Mutations in a minibinder against a bacterial LUD domain-containing protein

The target was a LUD domain-containing protein from bacteria.

Target sequence: MSSRDLILQRIKRNRPSDARLPTVPDFSWPPGIDLVEKFKIALERVGGRAIALSPQADLKEQISILYPGCQRIASRNALLSRIEISDRSSTDELRRIELAVLRGRFGVAENGAVWVPEEEMIHRAVPFIAEHLILLLSRGAIVENMHQAYKLVPPSGYGVFIAGPSKTADIEQSLVIGAHGPRSLTVLLE

Starting binder sequence: MKRRDKLGSGVHIVIVYLDDDKFTPYELSLASSAEETKRRAREQLYENPDALEIVEEIIDILYS

Nothing was measured experimentally, and all structures and effects on binding described here were computed.

The first mutant, p.Ser9Met, altered a binder loop residue that had no steady contact with the target. Compared with the starting design, its predicted hold on the target was looser, and it was set aside. Met9 only grazed target Pro165, while the binder shifted and its Ile13 lost contact with target Pro127 and Ile162. The longer side chain apparently gained too little to offset the disturbed packing.

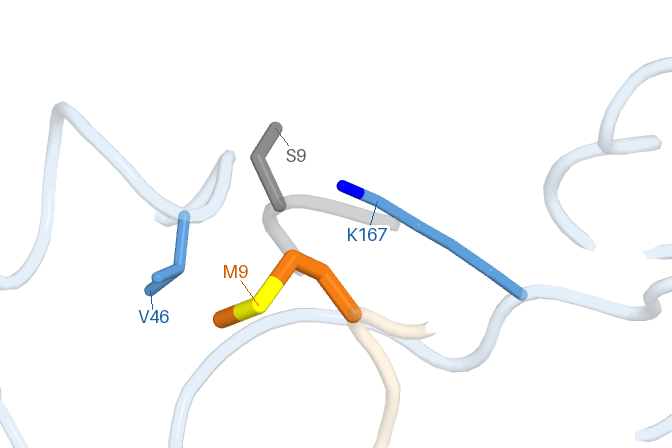
p.Ser9Met with target Val46 and Lys167, the old binder overlaid on the new pose (old side chain gray, new side chain orange, target residues blue). In every panel, a dashed line is a polar contact in that particular model; the text goes by what most predictions agree on, which may be fewer bonds.

The mutation p.Glu57Arg reversed a charge in the binder's second helix, where Glu57 formed a salt bridge with target Arg124. Set against the starting design, its computed binding was far inferior, and it was dropped. Arg57 lay close to Arg124, probably turning attraction into repulsion. The binder also moved, losing the backbone hydrogen bond between its His12 and target Ala163.

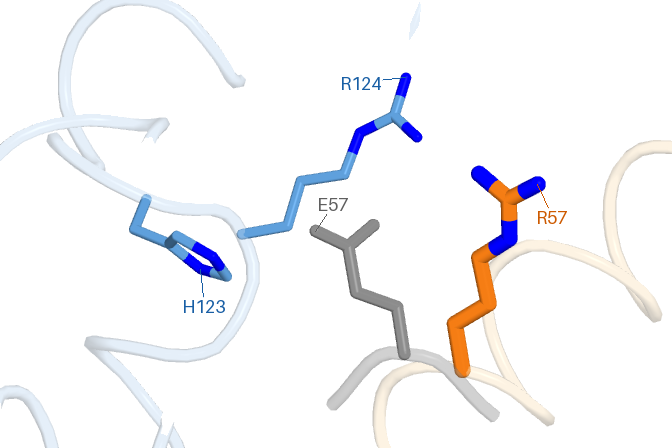
p.Glu57Arg beside target His123 and Arg124.

In the same helix, p.Ile58Arg replaced a residue that rested against target Phe128. With this mutation in place, the binder was predicted to fall far short of the starting design, which was retained. The mutant could not be placed on the target with confidence. A long, charged side chain was probably ill suited to a nonpolar contact with the aromatic ring.

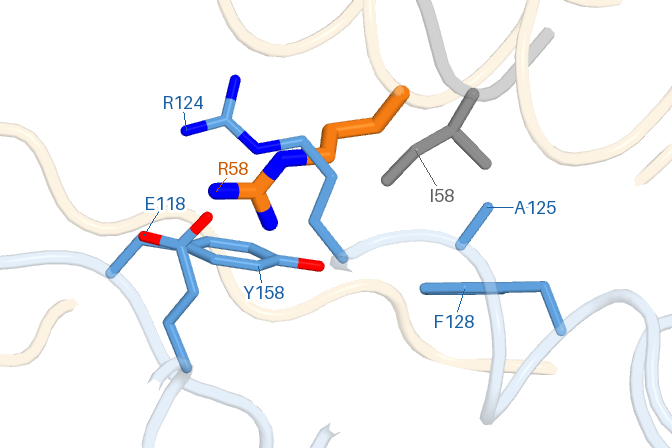
p.Ile58Arg overlaid on the earlier design's pose, with target Arg124, Ala125, Phe128 and Tyr158.

In the binder's second strand, p.Phe23Ile removed a ring that lay against target Tyr150 and Val153. This mutant was predicted to bind more strongly and became the best design so far. Ile23 touched only Tyr150, but as the binder shifted, its Leu18 reached target Trp115 and its Asp20 formed a backbone hydrogen bond with target Pro155. Binder Tyr17 and Glu27 lost their respective contacts with target Tyr158 and Ser166. The smaller, branched side chain may have let neighboring residues settle more favorably.

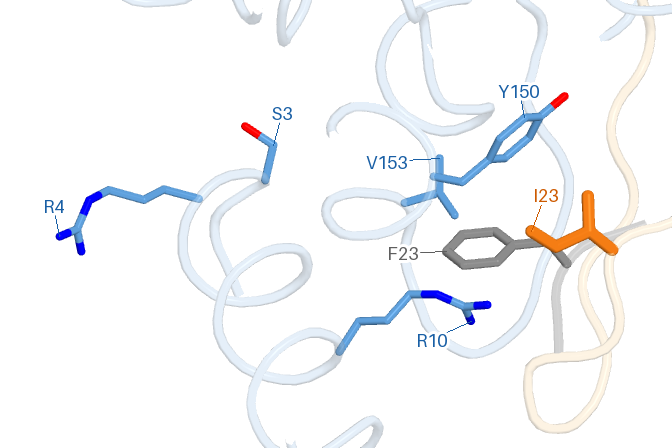
p.Phe23Ile with target residues including Tyr150 and Val153.

The mutation p.Tyr17Lys fell in the binder's first strand, at a residue that only brushed target Gly157. Relative to the best design so far, the modelled grip was much looser, and the mutation was not kept. Lys17 made marginal contact with target Pro155 and Ser156, while binder His12 switched its backbone hydrogen bond from target Ala163 to Phe161. This suggested that the strand had slipped out of register, although the tyrosine's slight contact did not explain why.

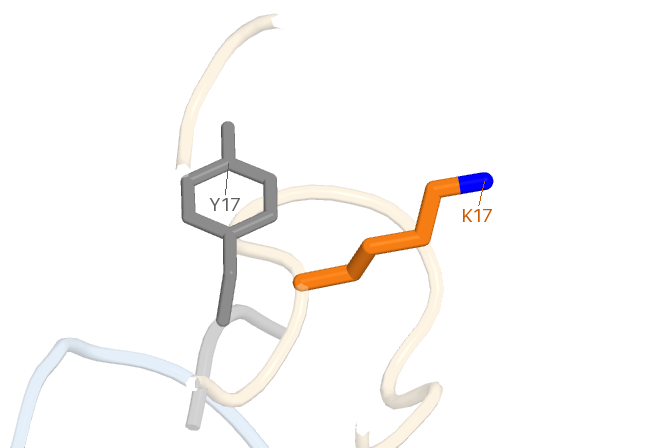
p.Tyr17Lys, with the old binder overlaid on the new pose and no target residue near enough to be drawn.

At the next position, p.Leu18Arg replaced a leucine that nestled against target Trp115, Val153, Pro154 and Ser156 and shared a backbone hydrogen bond with Gly157. Predicted binding was inferior to that of the best design so far, which stood. Arg18 kept the Gly157 bond, touched Val153 and Pro155, and hydrogen-bonded to the backbone of Tyr150 and Val153. The new polar bonds seemed at best to replace the lost packing, and the accompanying shift separated binder Ile13 from target Pro127.

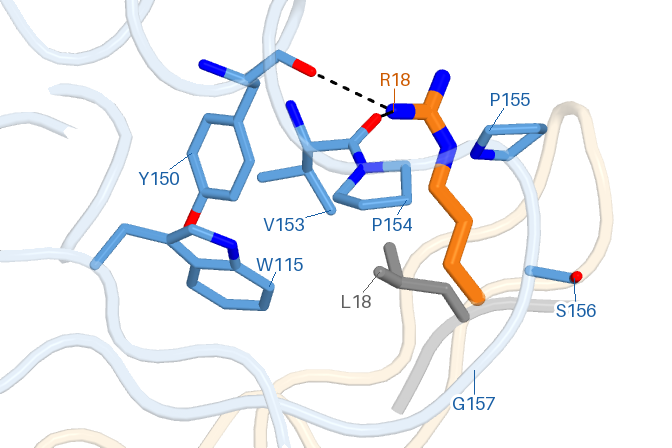
p.Leu18Arg with target Trp115, Tyr150 and Val153 through Gly157.

Near the binder's amino terminus, p.Lys6Arg changed a loop residue with no consistent target contact. The mutant was predicted to match the best design so far and was not adopted. Arg6 hydrogen-bonded to the backbone of target Gly181 and leaned on Arg183, while binder His12 lost contact with target Pro165. These changes may have roughly cancelled.

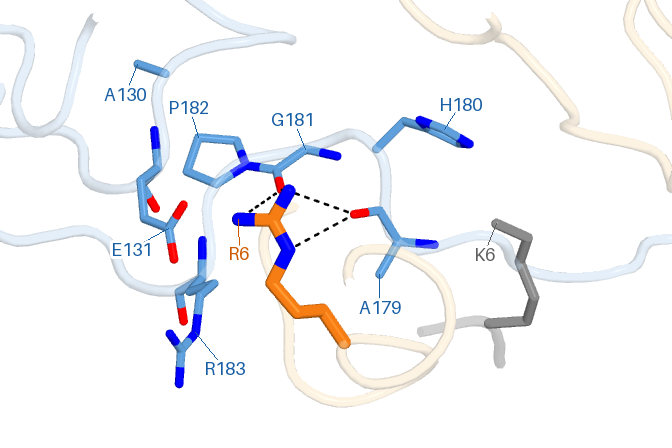
p.Lys6Arg with target Glu131, Gly181 and Arg183, the old binder overlaid on the new pose.

The mutation p.Glu57Ile put a nonpolar residue in place of the binder glutamate that paired with target Arg124. This mutant was expected to bind far less strongly than the best design so far and was discarded. No reliable bound arrangement emerged. Since isoleucine and arginine both fared badly here, loss of the salt bridge was probably damaging even without charge repulsion.

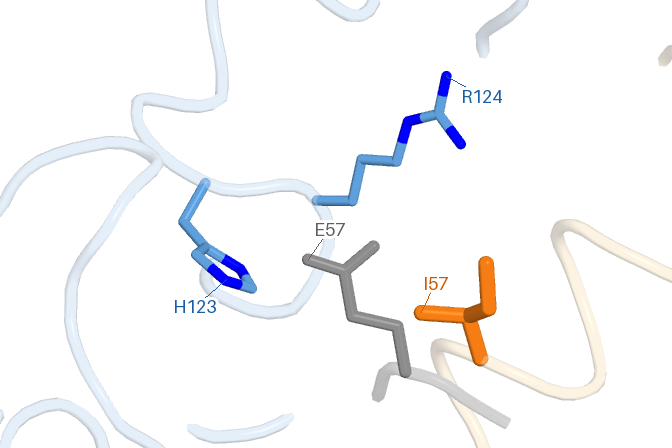
p.Glu57Ile near target His123 and Arg124.

In the loop preceding the binder's first strand, p.Val11Met lengthened a residue that touched target Pro182, Ser184 and Leu185 and formed a backbone hydrogen bond with Pro182. The computed hold was looser than that of the best design so far, so valine stayed. Met11 touched Ile162 and Pro182 but lacked the backbone bond, and binder Ile13 came away from target Pro127 and Ile162. The extra bulk probably displaced this end of the strand.

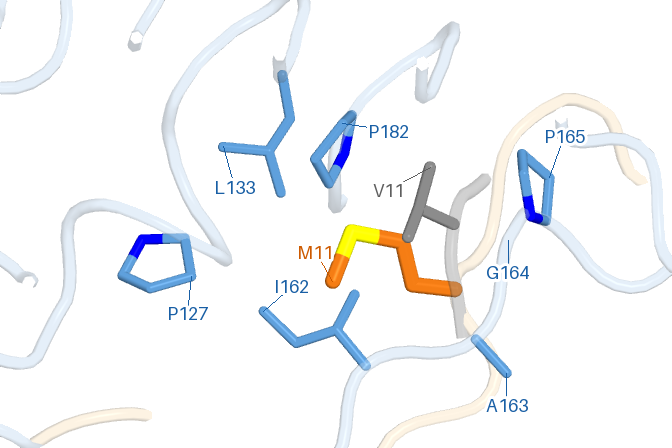
p.Val11Met with target Pro127, Ile162 and Pro182.

At the start of that strand, p.His12Arg replaced a histidine that contacted target Pro165 and Ser166 and hydrogen-bonded to the backbone of Ala163 and Ser166. Its predicted binding was superior, and this mutant, which also carried Ile23, became the best design so far. The pose shifted, and Arg12 retained only the backbone bond with Ala163. Its direct contacts therefore did not account for the gain.

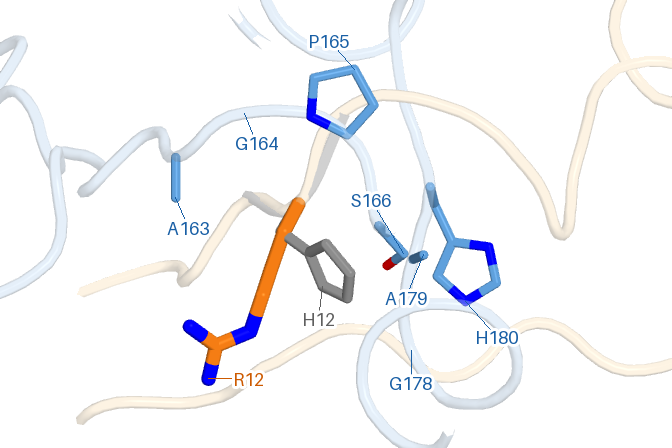
p.His12Arg with target Ala163 through Ser166 and His180.

The mutation p.Val11Ile added a single carbon to the binder valine that sat against target Pro182, Ser184 and Leu185 and bonded to the Pro182 backbone. With it, the binder was predicted to underperform the best design so far, and it was not carried forward. Ile11 touched the same residues but, like methionine, lost the backbone bond, and binder Arg3 no longer rested on target Ile129. Even a little added bulk appeared to upset the local backbone geometry.

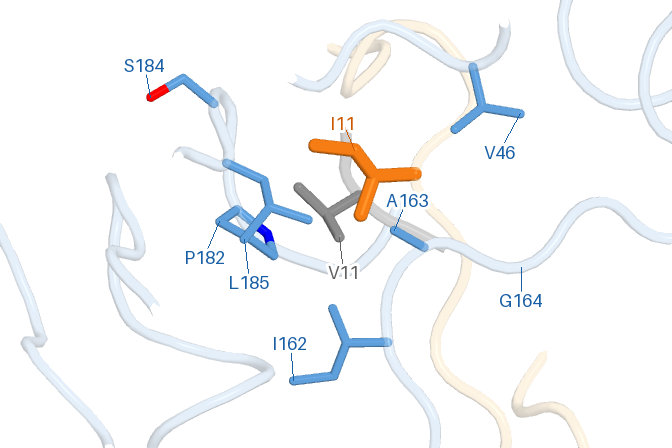
p.Val11Ile with target Pro182, Ser184 and Leu185.

The mutation p.Ile23Leu moved the branch point of the binder side chain that contacted target Tyr150. The mutant was expected to bind less strongly than the best design so far, and isoleucine was retained. Leu23 still met Tyr150, and binder Tyr17 gained contact with target Gly157 and Tyr158. However, binder Leu18 lost target Trp115 and Pro154, and binder Asp21 lost its backbone bond with target Pro155. Like phenylalanine, leucine lacks a branch at the β-carbon, a shape that may have helped position these neighbors.

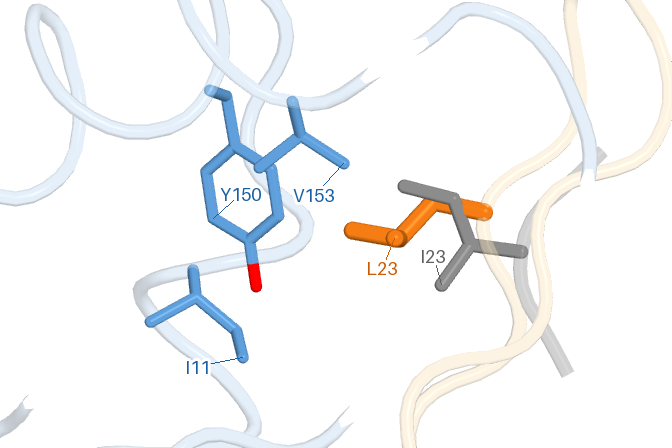
p.Ile23Leu with target Ile11, Tyr150 and Val153.

The mutation p.Leu18Arg was then made in the Arg12 background, where binder Leu18 still touched target Trp115, Val153, Pro154 and Ser156. Its modelled hold was neither firmer nor looser than that of the best design so far, and leucine was kept. Arg18 made the same contacts as before. Elsewhere, binder Tyr17 and Ile58 gained contact with target Tyr158, while binder Asp21 and Ser64 lost hydrogen bonds to target Pro155 and Arg95, respectively. The cost of exchanging packing for polar bonds seemed to depend on how the rest of the binder settled.

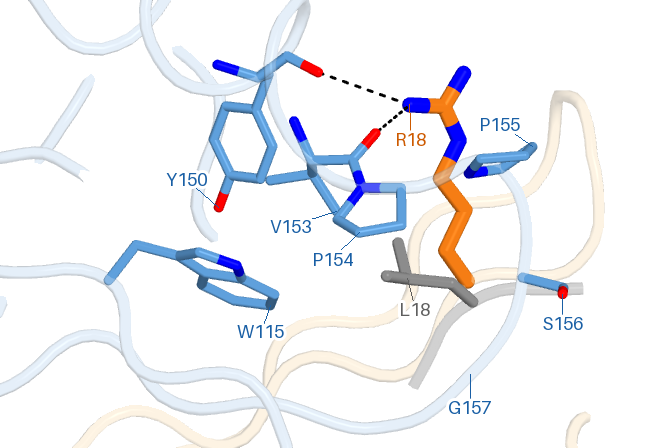
p.Leu18Arg with target Trp115, Tyr150, Val153, Pro155 and Gly157.

The mutation p.Arg12Lys preserved the positive charge of a binder residue whose only contact was its backbone bond with target Ala163. Computed binding was inferior to that of the best design so far, so arginine remained. Lys12 kept the bond, but binder Arg3 lost its packing and hydrogen bond with target Ile129. Charge alone thus seemed insufficient, and arginine's advantage over lysine and histidine may have been indirect.

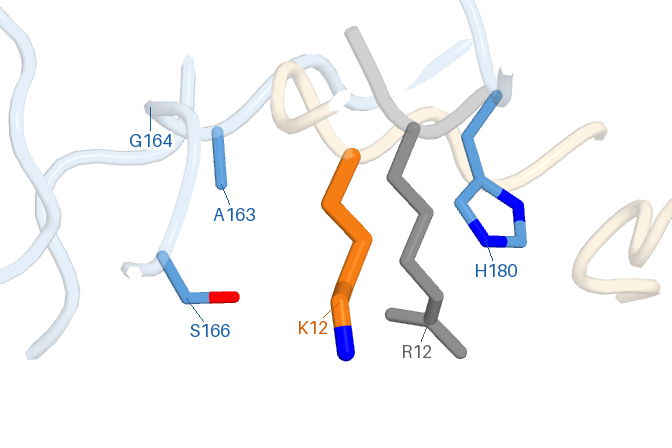
p.Arg12Lys with target Ala163, Gly164, Ser166 and His180.

The mutation p.Lys6Arg was also repeated in the Arg12 background, where binder Lys6 now formed a salt bridge with target Glu131 and lay against the like-charged Arg183. The mutant was again predicted to perform about as well as the best design so far and was not taken up. Arg6 touched only Arg183. Losing the salt bridge had no evident cost, suggesting that this position contributed little overall.

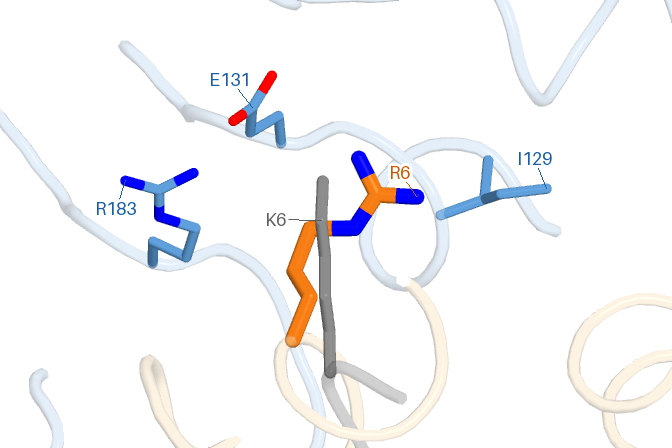
p.Lys6Arg with target Ile129, Glu131 and Arg183.

The best design overall combined p.Phe23Ile and p.His12Arg. It was predicted to bind far better than the starting design, and its interface was modelled with confidence.

Final binder sequence: MKRRDKLGSGVRIVIVYLDDDKITPYELSLASSAEETKRRAREQLYENPDALEIVEEIIDILYS

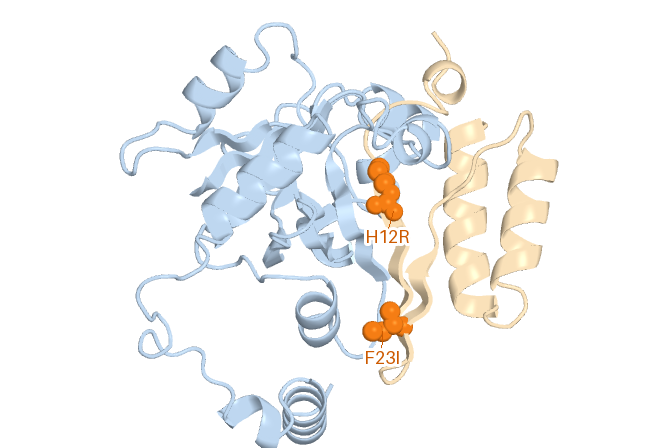
The final complex, with the target pale blue, the binder pale orange and the side chains that differ from the start shown as orange spheres.

Overall, the predictions favored a binder strand held in register with target Gly157 through Ala163 by backbone hydrogen bonds from binder positions 12, 14, 16 and 18. Nonpolar side chains lined this interface, with binder Ile13 and Ile15 against target Phe128, and binder Val16 and Leu18 against target Trp115. The binder's second helix was best served by an acidic residue at position 57, opposite target Arg124, and a nonpolar residue at position 58, against target Phe128.

Around this core, the predictions preferred a compact valine at binder position 11 beside target Pro182, and isoleucine at position 23 against target Tyr150. They also favored arginine at position 12 and tyrosine at position 17, for reasons that direct contacts left unclear, while position 6 accepted lysine or arginine. The changes most strongly disfavored in the binder were removing the charge pair with target Arg124, placing arginine at position 58 and replacing Tyr17 with lysine. Larger side chains at positions 9 and 11 were also predicted to weaken binding, and arginine offered no advantage over leucine at position 18.